The starting design is an 83-residue minibinder that lays two of its helices against YizA, an uncharacterized protein from Bacillus subtilis.

Target sequence: MMKFFEYNWQVRDQWFTWCHQLTTEELLKNRLGGVENILYTLFHIIDVEYSWIRAIQGKEDIAVQFADYQTLNKVKSLSNTFRTEIIDVLQTHSDQIKDELVSVPWETGVLYTRDEILHHIIAHEIHHIGQLSVWARELKLSPVSASFIGRTLKPIHSY

Starting binder: RNFMAEVRKSTNPEKPVDEILEDLKGLGGGLTEDQQKQFDEYKKDLEDAKELVKKYKGSKEHQKIAALVAADMLNNFQELLAQ

Structure prediction before any mutation:
């Protein structure tokens, strides 16, 4: 499971680098498919990841607003900021705690397993990243590689 | 004075954003056209981060996020200028 977080983070960071070839206007242009636009897609990915990681920690939700992060630099730095906290949580994860029940702050009386939440975070990002590849092709640009095979990943424990 | 040493001093993550912005005011000279464009965008983004800290004055955790975002952007700027 941790290798999927490592993969997602490497792919996400490559998409942030890829986005430097576009203007802020192009990143914010609403497009068909996916969710709104390229920049919002990246913001939505990191917002959902962070919200679920706070739920795992038993912390209150922090509702960041996309209106406050309307440039690539802001969204990338928001991603980096959240990742520091997320790394700490993932470094403590093990099979011994994977079935622990988590109460979520936005759904009263609903419980999910820790394992189910972590898998949701992984799958949710992969789903949304797929739309960026479609939009890259529509723009006549080469997308970031989606391959898991052949990557040199940065292990969670090496941070 | 070593320009990169001044930028590194300005990227202290415990430093308030408005102090960081003040330290950066004198550093824009001698840049390439691409570096100047990125520097100007960076300064604008940092001014916005200062306003976010003020906007969320009733939430210590939100203010902390805004401050850490500004610190990360300054660190990325330092790496950019090293190229």
């Amino acid at each position: 499971m941790m290798k999927f977080f490592e993969y997602n983070w490497q792919v996400r960071d490559q998409w942030f680098t890829w986005c430097h070839q576009l203007t802020t206007e192009e990143l914010l242009k609403n497009r068909l498919g996916g969710v709104e636009n390229i920049l919002y897609t990246l913001f939505h990915i990191i917002d959902v990841e962070y919200s679920w990681i706070r739920a795992i920690q038993g912390k209150e939700d922090i509702a960041v607003q996309f209106a406050d992060y309307q440039t690539l630099n802001k969204v990338k730095s928001l991603s980096n900021t959240f990742r520091t906290e997320i790394i700490d949580v993932l470094q403590t994860h093990s099979d011994q705690i994977k079935d622990e029940l988590v109460s979520v702050p936005w759904e009263t009386g609903v419980l999910y397993t820790r394992d189910e939440i972590l898998h949701h975070i992984i799958a949710h990002e992969i789903h949304h990243i797929g739309q960026l590849s479609v939009w890259a092709r529509e723009l006549k640009l080469s997308p970031v590689s989606a391959s898991f095979i052949g990557r040199t990943l940065k292990p969670i424990h090496s941070y | 004075r070593n320009f990169m040493a001044e930028v590194r001093k300005s990227t202290n993550p415990e430093k308030p954003v408005d102090e960081i912005l003040e330290d950066l005011k004198g550093l824009g000279g001698g840049l390439t056209e691409d570096q100047q464009k990125q520097f100007d965008e960076y300064k604008k983004d940092l001014e916005d981060a200062k306003e976010l800290v003020k906007k969320y004055k009733g939430s210590k955790e939100h203010q902390k996020i805004a401050a850490l975002v500004a610190a990360d952007m300054l660190n990325n700027f330092q790496e950019l200028l090293a190229q």

Binder helix 3 makes mostly polar contacts. Its D45 hydrogen-bonds to target T71 and N73, its D48 forms a salt bridge with target K74, and its K55 and Y56 engage target D68. Helix 4 supplies much of the nonpolar packing, with I65 against target I62 and F82, V69 against target Y69, S77 and L78, and M73 against target N73 and K74.

All structures and changes in binding described here are predictions, not measurements. Each step edits the working design, meaning the best binder so far.

## Step 1: D48Y+H62Y

D48Y+H62Y in the binder is predicted to weaken binding greatly. Y48 still packs on target K74 and gains hydrogen bonds to target D68 and the A67 backbone, but a neutral ring cannot keep the salt bridge. Y62 extends beyond target I62 to bond with the backbone of A63 and V64. The lost charge pair may outweigh these gains, although neither edit is tested alone. Both are dropped.

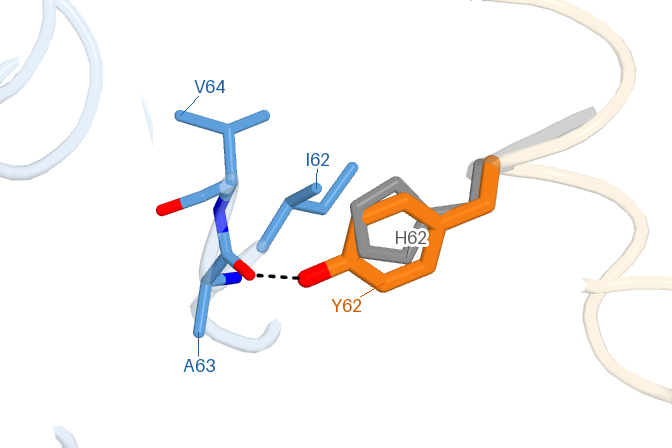
H62Y beside target I62, A63 and V64, with the old side chain in gray, the new one in orange and target residues in blue. These views use one predicted model apiece and draw its polar contacts as dashes; the text counts only contacts that most of the models share.

## Step 2: Q35E+H62K

The Q35E+H62K mutant is computed to be strongly affinity-enhancing and becomes the working design. On helix 4, histidine's packing against target I62 gives way to a hydrogen bond from K62 to the target A63 backbone, an exposed group that suits a long, flexible donor. Binder position 35 makes no lasting contact before or after, so the lysine is the likelier contributor, but the pair shares the result.

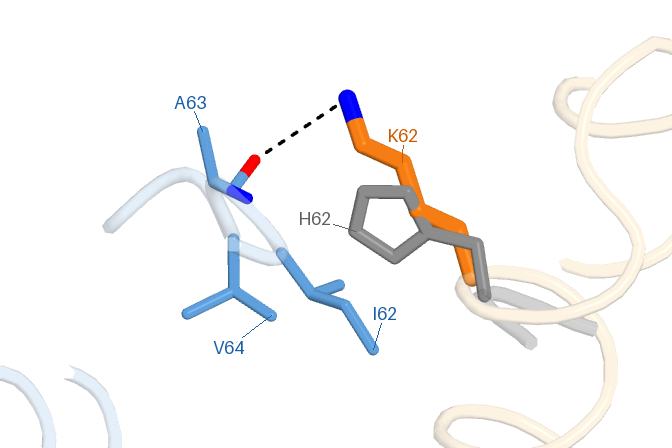
H62K beside target I62, A63 and V64.

## Step 3: D72Y+N76L

For the D72Y+N76L variant, predicted affinity falls far below that of the working design. On helix 4, D72 hydrogen-bonds to target S77 and N80, and N76 to target S77. Tyrosine substitutes packing against target S77, N80 and T81, while leucine only grazes the surface. This polar patch appears to need hydrogen-bond partners more than bulk.

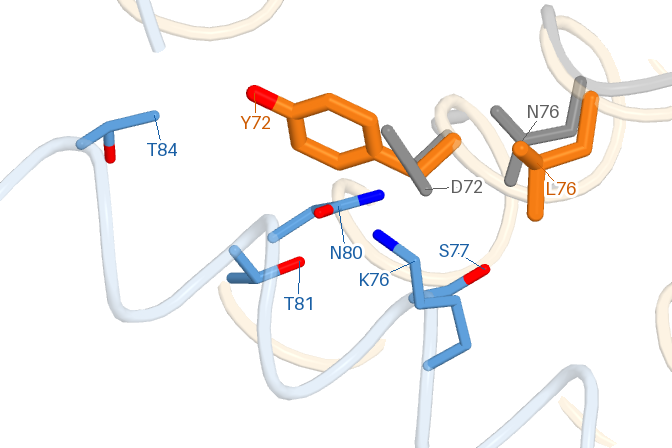
D72Y+N76L near target K76, S77, N80, T81 and T84.

## Step 4: K55Y+K62F

Introducing K55Y+K62F greatly weakens predicted binding. The edits remove the lysine that pairs with target D68 and the one that bonds to the target A63 backbone. The variant cannot be placed reliably on the target, so its new contacts are uninformative. Losing a polar anchor from each contact helix is a plausible cause.

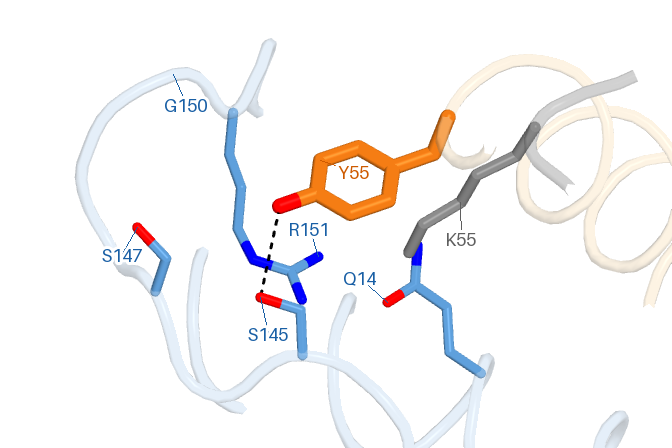
K55Y, with the old binder laid onto the new pose, near target Q14, S145, S147, G150 and R151.

## Step 5: Y42K+M73S

The prediction classes Y42K+M73S as strongly affinity-reducing. Both original side chains lie against target N73, and the methionine also covers target K74. Afterwards, binder K42 hydrogen-bonds to target N73 and binder S73 has a backbone hydrogen bond with target S77, but binder D45 loses its bonds to target T71 and N73. The larger side chains may help hold this end of the interface in register.

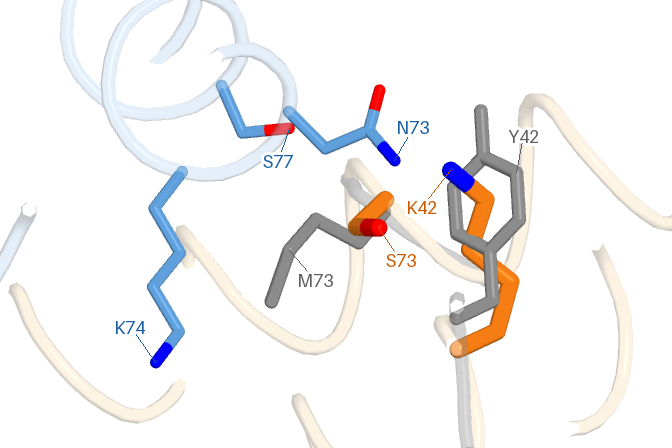
Y42K+M73S beside target N73, K74 and S77.

## Step 6: E61Q+K64R

With E61Q+K64R, predicted affinity rises slightly, and both edits join the working design. Near the start of helix 4, Q61 packs on target I62 as the glutamate does, while position 64 has no persistent partner. The starting design has a salt bridge from binder E61 to target R54, but it is already absent before this step. The contacts do not explain the gain.

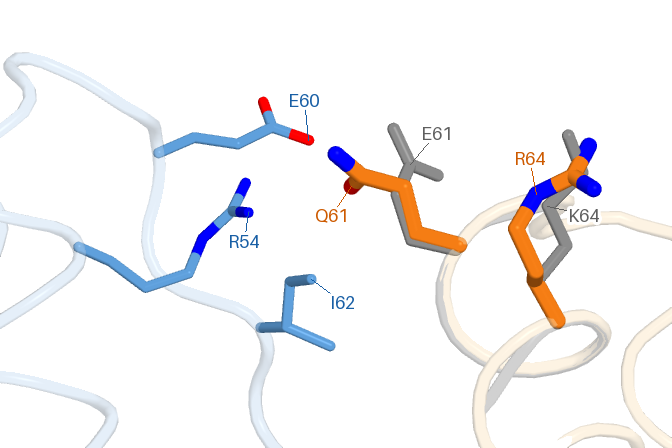
E61Q+K64R near target R54, E60 and I62.

## Step 7: E33P+V53A

E33P+V53A in the binder is expected to weaken binding, and the pair is set aside. Both positions are on helix 3, and neither holds a target contact before or after. Any effect is presumably indirect, perhaps through the binder's own packing or backbone shape.

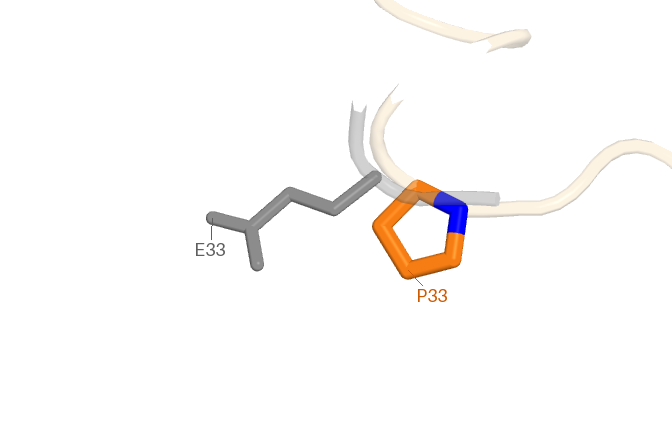
E33P, with no target residue close enough to draw.

## Step 8: Y42L+M73N

The Y42L+M73N mutant is modelled as affinity-reducing. Leucine gives up the tyrosine's contact with target N73, and the new asparagine trades methionine's packing for a hydrogen bond to target S77. Binder D45 gains a salt bridge with target K74 but again lets go of target T71 and N73. As in step 5, new polar contacts seem a poor exchange for the original arrangement.

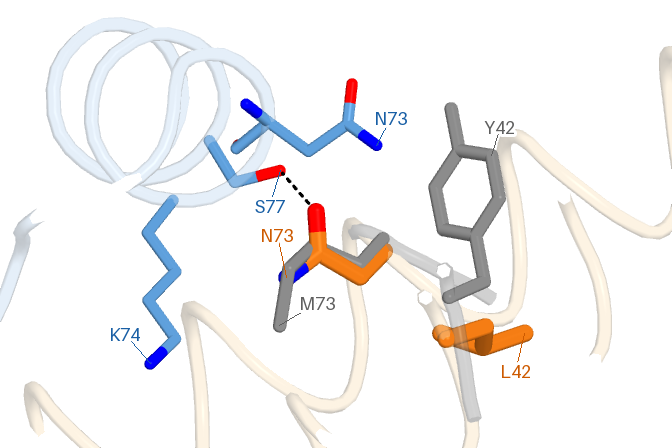
Y42L+M73N beside target N73, K74 and S77.

## Step 9: G29S+E33P

For G29S+E33P, computed affinity edges upward, and the pair is carried forward. Neither binder position 29, in a loop, nor position 33, early in helix 3, engages the target, so contacts offer no explanation. Both edits restrict the backbone and might steady the entry into the helix. Since E33P also appears in step 7, V53A becomes the likelier source of that loss.

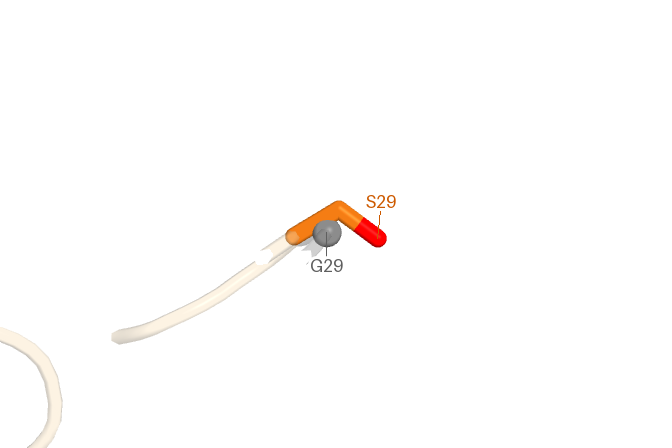
G29S, with no target residue near enough to show.

## Step 10: V69F+M73S

V69F+M73S is predicted to weaken binding severely. In the middle of helix 4, phenylalanine keeps contact with target Y69 and S77 but meets target K74 in place of L78. Serine abandons methionine's packing and only brushes target S77. Binder Y42 also parts from target N73, and binder D45 from target T71. This resembles the earlier methionine replacements, though the bulky ring may contribute.

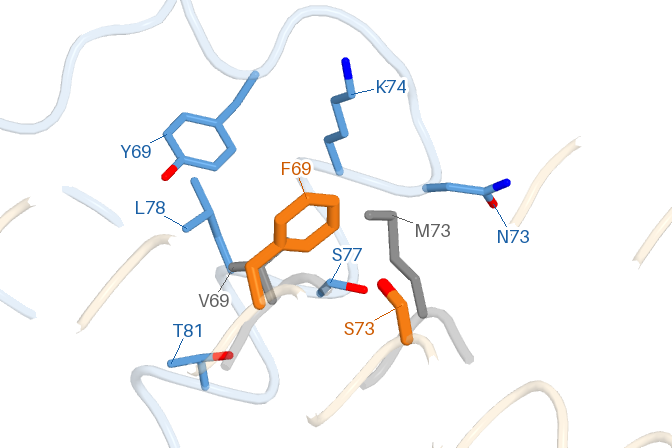
V69F+M73S among target Y69, N73, K74, S77, L78 and T81.

## Step 11: S29D+D34E

S29D+D34E is classed as roughly affinity-neutral in the prediction, so the working design stands. These loop and helix 3 positions make no regular target contact in either form, which may explain why the added negative charge matters little.

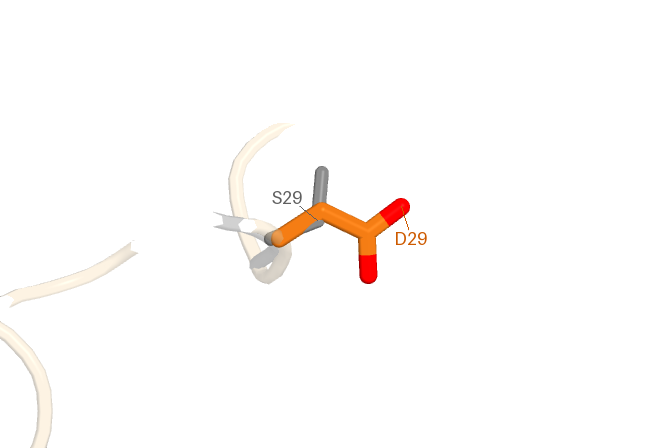
S29D, with no target residue within drawing range.

## Step 12: L68D+N76S

For the L68D+N76S variant, predicted affinity stays about level, and neither edit is kept. On helix 4, aspartate rests on target T81 as leucine does, while the shorter serine loses asparagine's hydrogen bond to target S77. That bond appears dispensable, which suggests, without proving it, that D72Y is the costlier edit in step 3.

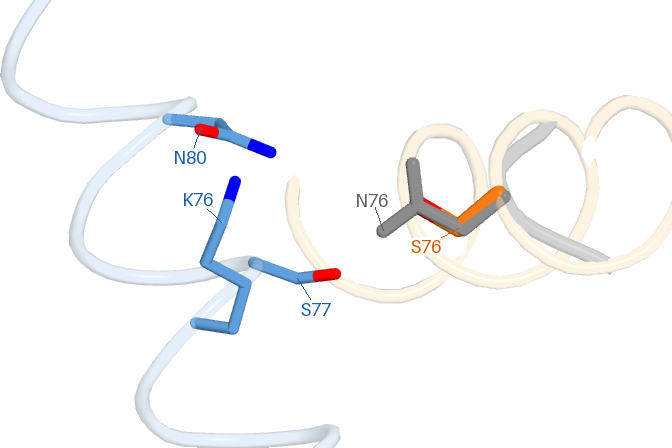
N76S near target K76, S77 and N80.

## Step 13: A5E+V69M

A5E+V69M leaves modelled binding essentially as it is and is not adopted. Position 5, on binder helix 1, has no stable target contact. Binder M69 exchanges target L78 for K74, as phenylalanine does in step 10, and adds a backbone hydrogen bond with target T81. The site seems to accept a larger, flexible side chain, at least with binder M73 in place.

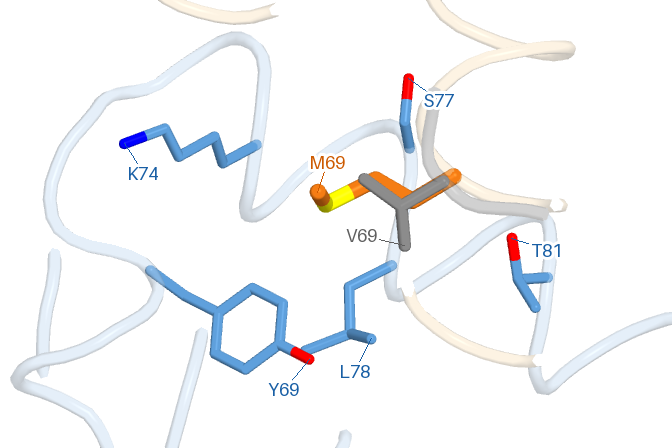
V69M among target Y69, K74, S77, L78 and T81.

## Step 14: Q61E+N76S

The Q61E+N76S mutant is computed to be about affinity-neutral, leaving the working design unchanged. The restored glutamate still packs on target I62, and serine again makes only a glancing contact with target S77. Neither the charge at binder position 61 nor the hydrogen bond from position 76 looks decisive.

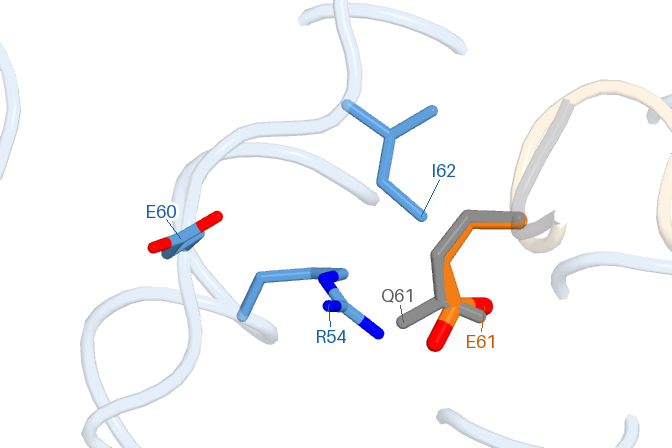
Q61E near target R54, E60 and I62.

## Step 15: Q61E+A66F

With Q61E+A66F, expected affinity holds roughly level, and the edits are not retained. Binder position 61 stays against target I62. Further along helix 4, A66 scarcely reaches target Y69, whereas phenylalanine packs on both target D68 and Y69. Binder L52 and V69 lose their own contacts with that tyrosine, so the ring may simply redistribute the packing.

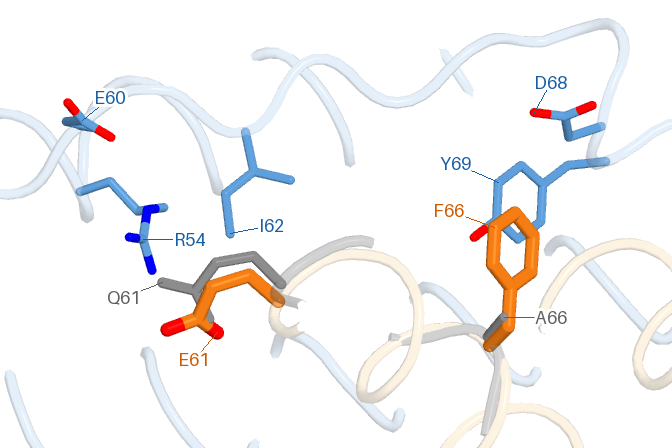
Q61E+A66F near target R54, E60, I62, D68 and Y69.

## The resulting design

The best design overall is the one from step 9, carrying G29S+E33P+Q35E+E61Q+H62K+K64R. Its predicted binding is far better than that of the starting design, and its interface is modelled with confidence.

Final binder: RNFMAEVRKSTNPEKPVDEILEDLKGLGSGLTPDEQKQFDEYKKDLEDAKELVKKYKGSKQKQRIAALVAADMLNNFQELLAQ

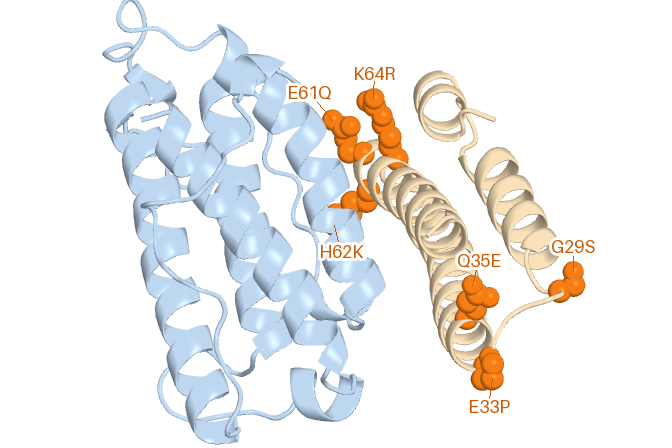
The whole final complex, with the target in pale blue, the binder in pale orange and side chains that differ from the start as orange spheres.

On binder helix 3, the predictions favor polar complementarity: aspartate at 45 for target T71 and N73, an acid at 48 for target K74, and lysine at 55 with tyrosine at 56 for target D68. On helix 4, they favor lysine at 62 for the target A63 backbone and aspartate at 72 for target S77 and N80. Alongside these anchors, binder Y42, L52, I65, V69 and M73 supply aromatic and aliphatic packing. Binder positions 61, 66, 68 and 76 appear more tolerant, and position 69 accepts methionine.

The predictions disfavor replacing the charged anchors with aromatic rings, even where contacts are gained, and shortening binder M73 to a polar residue. Because every edit is tested as part of a pair, these preferences for single positions remain inferences.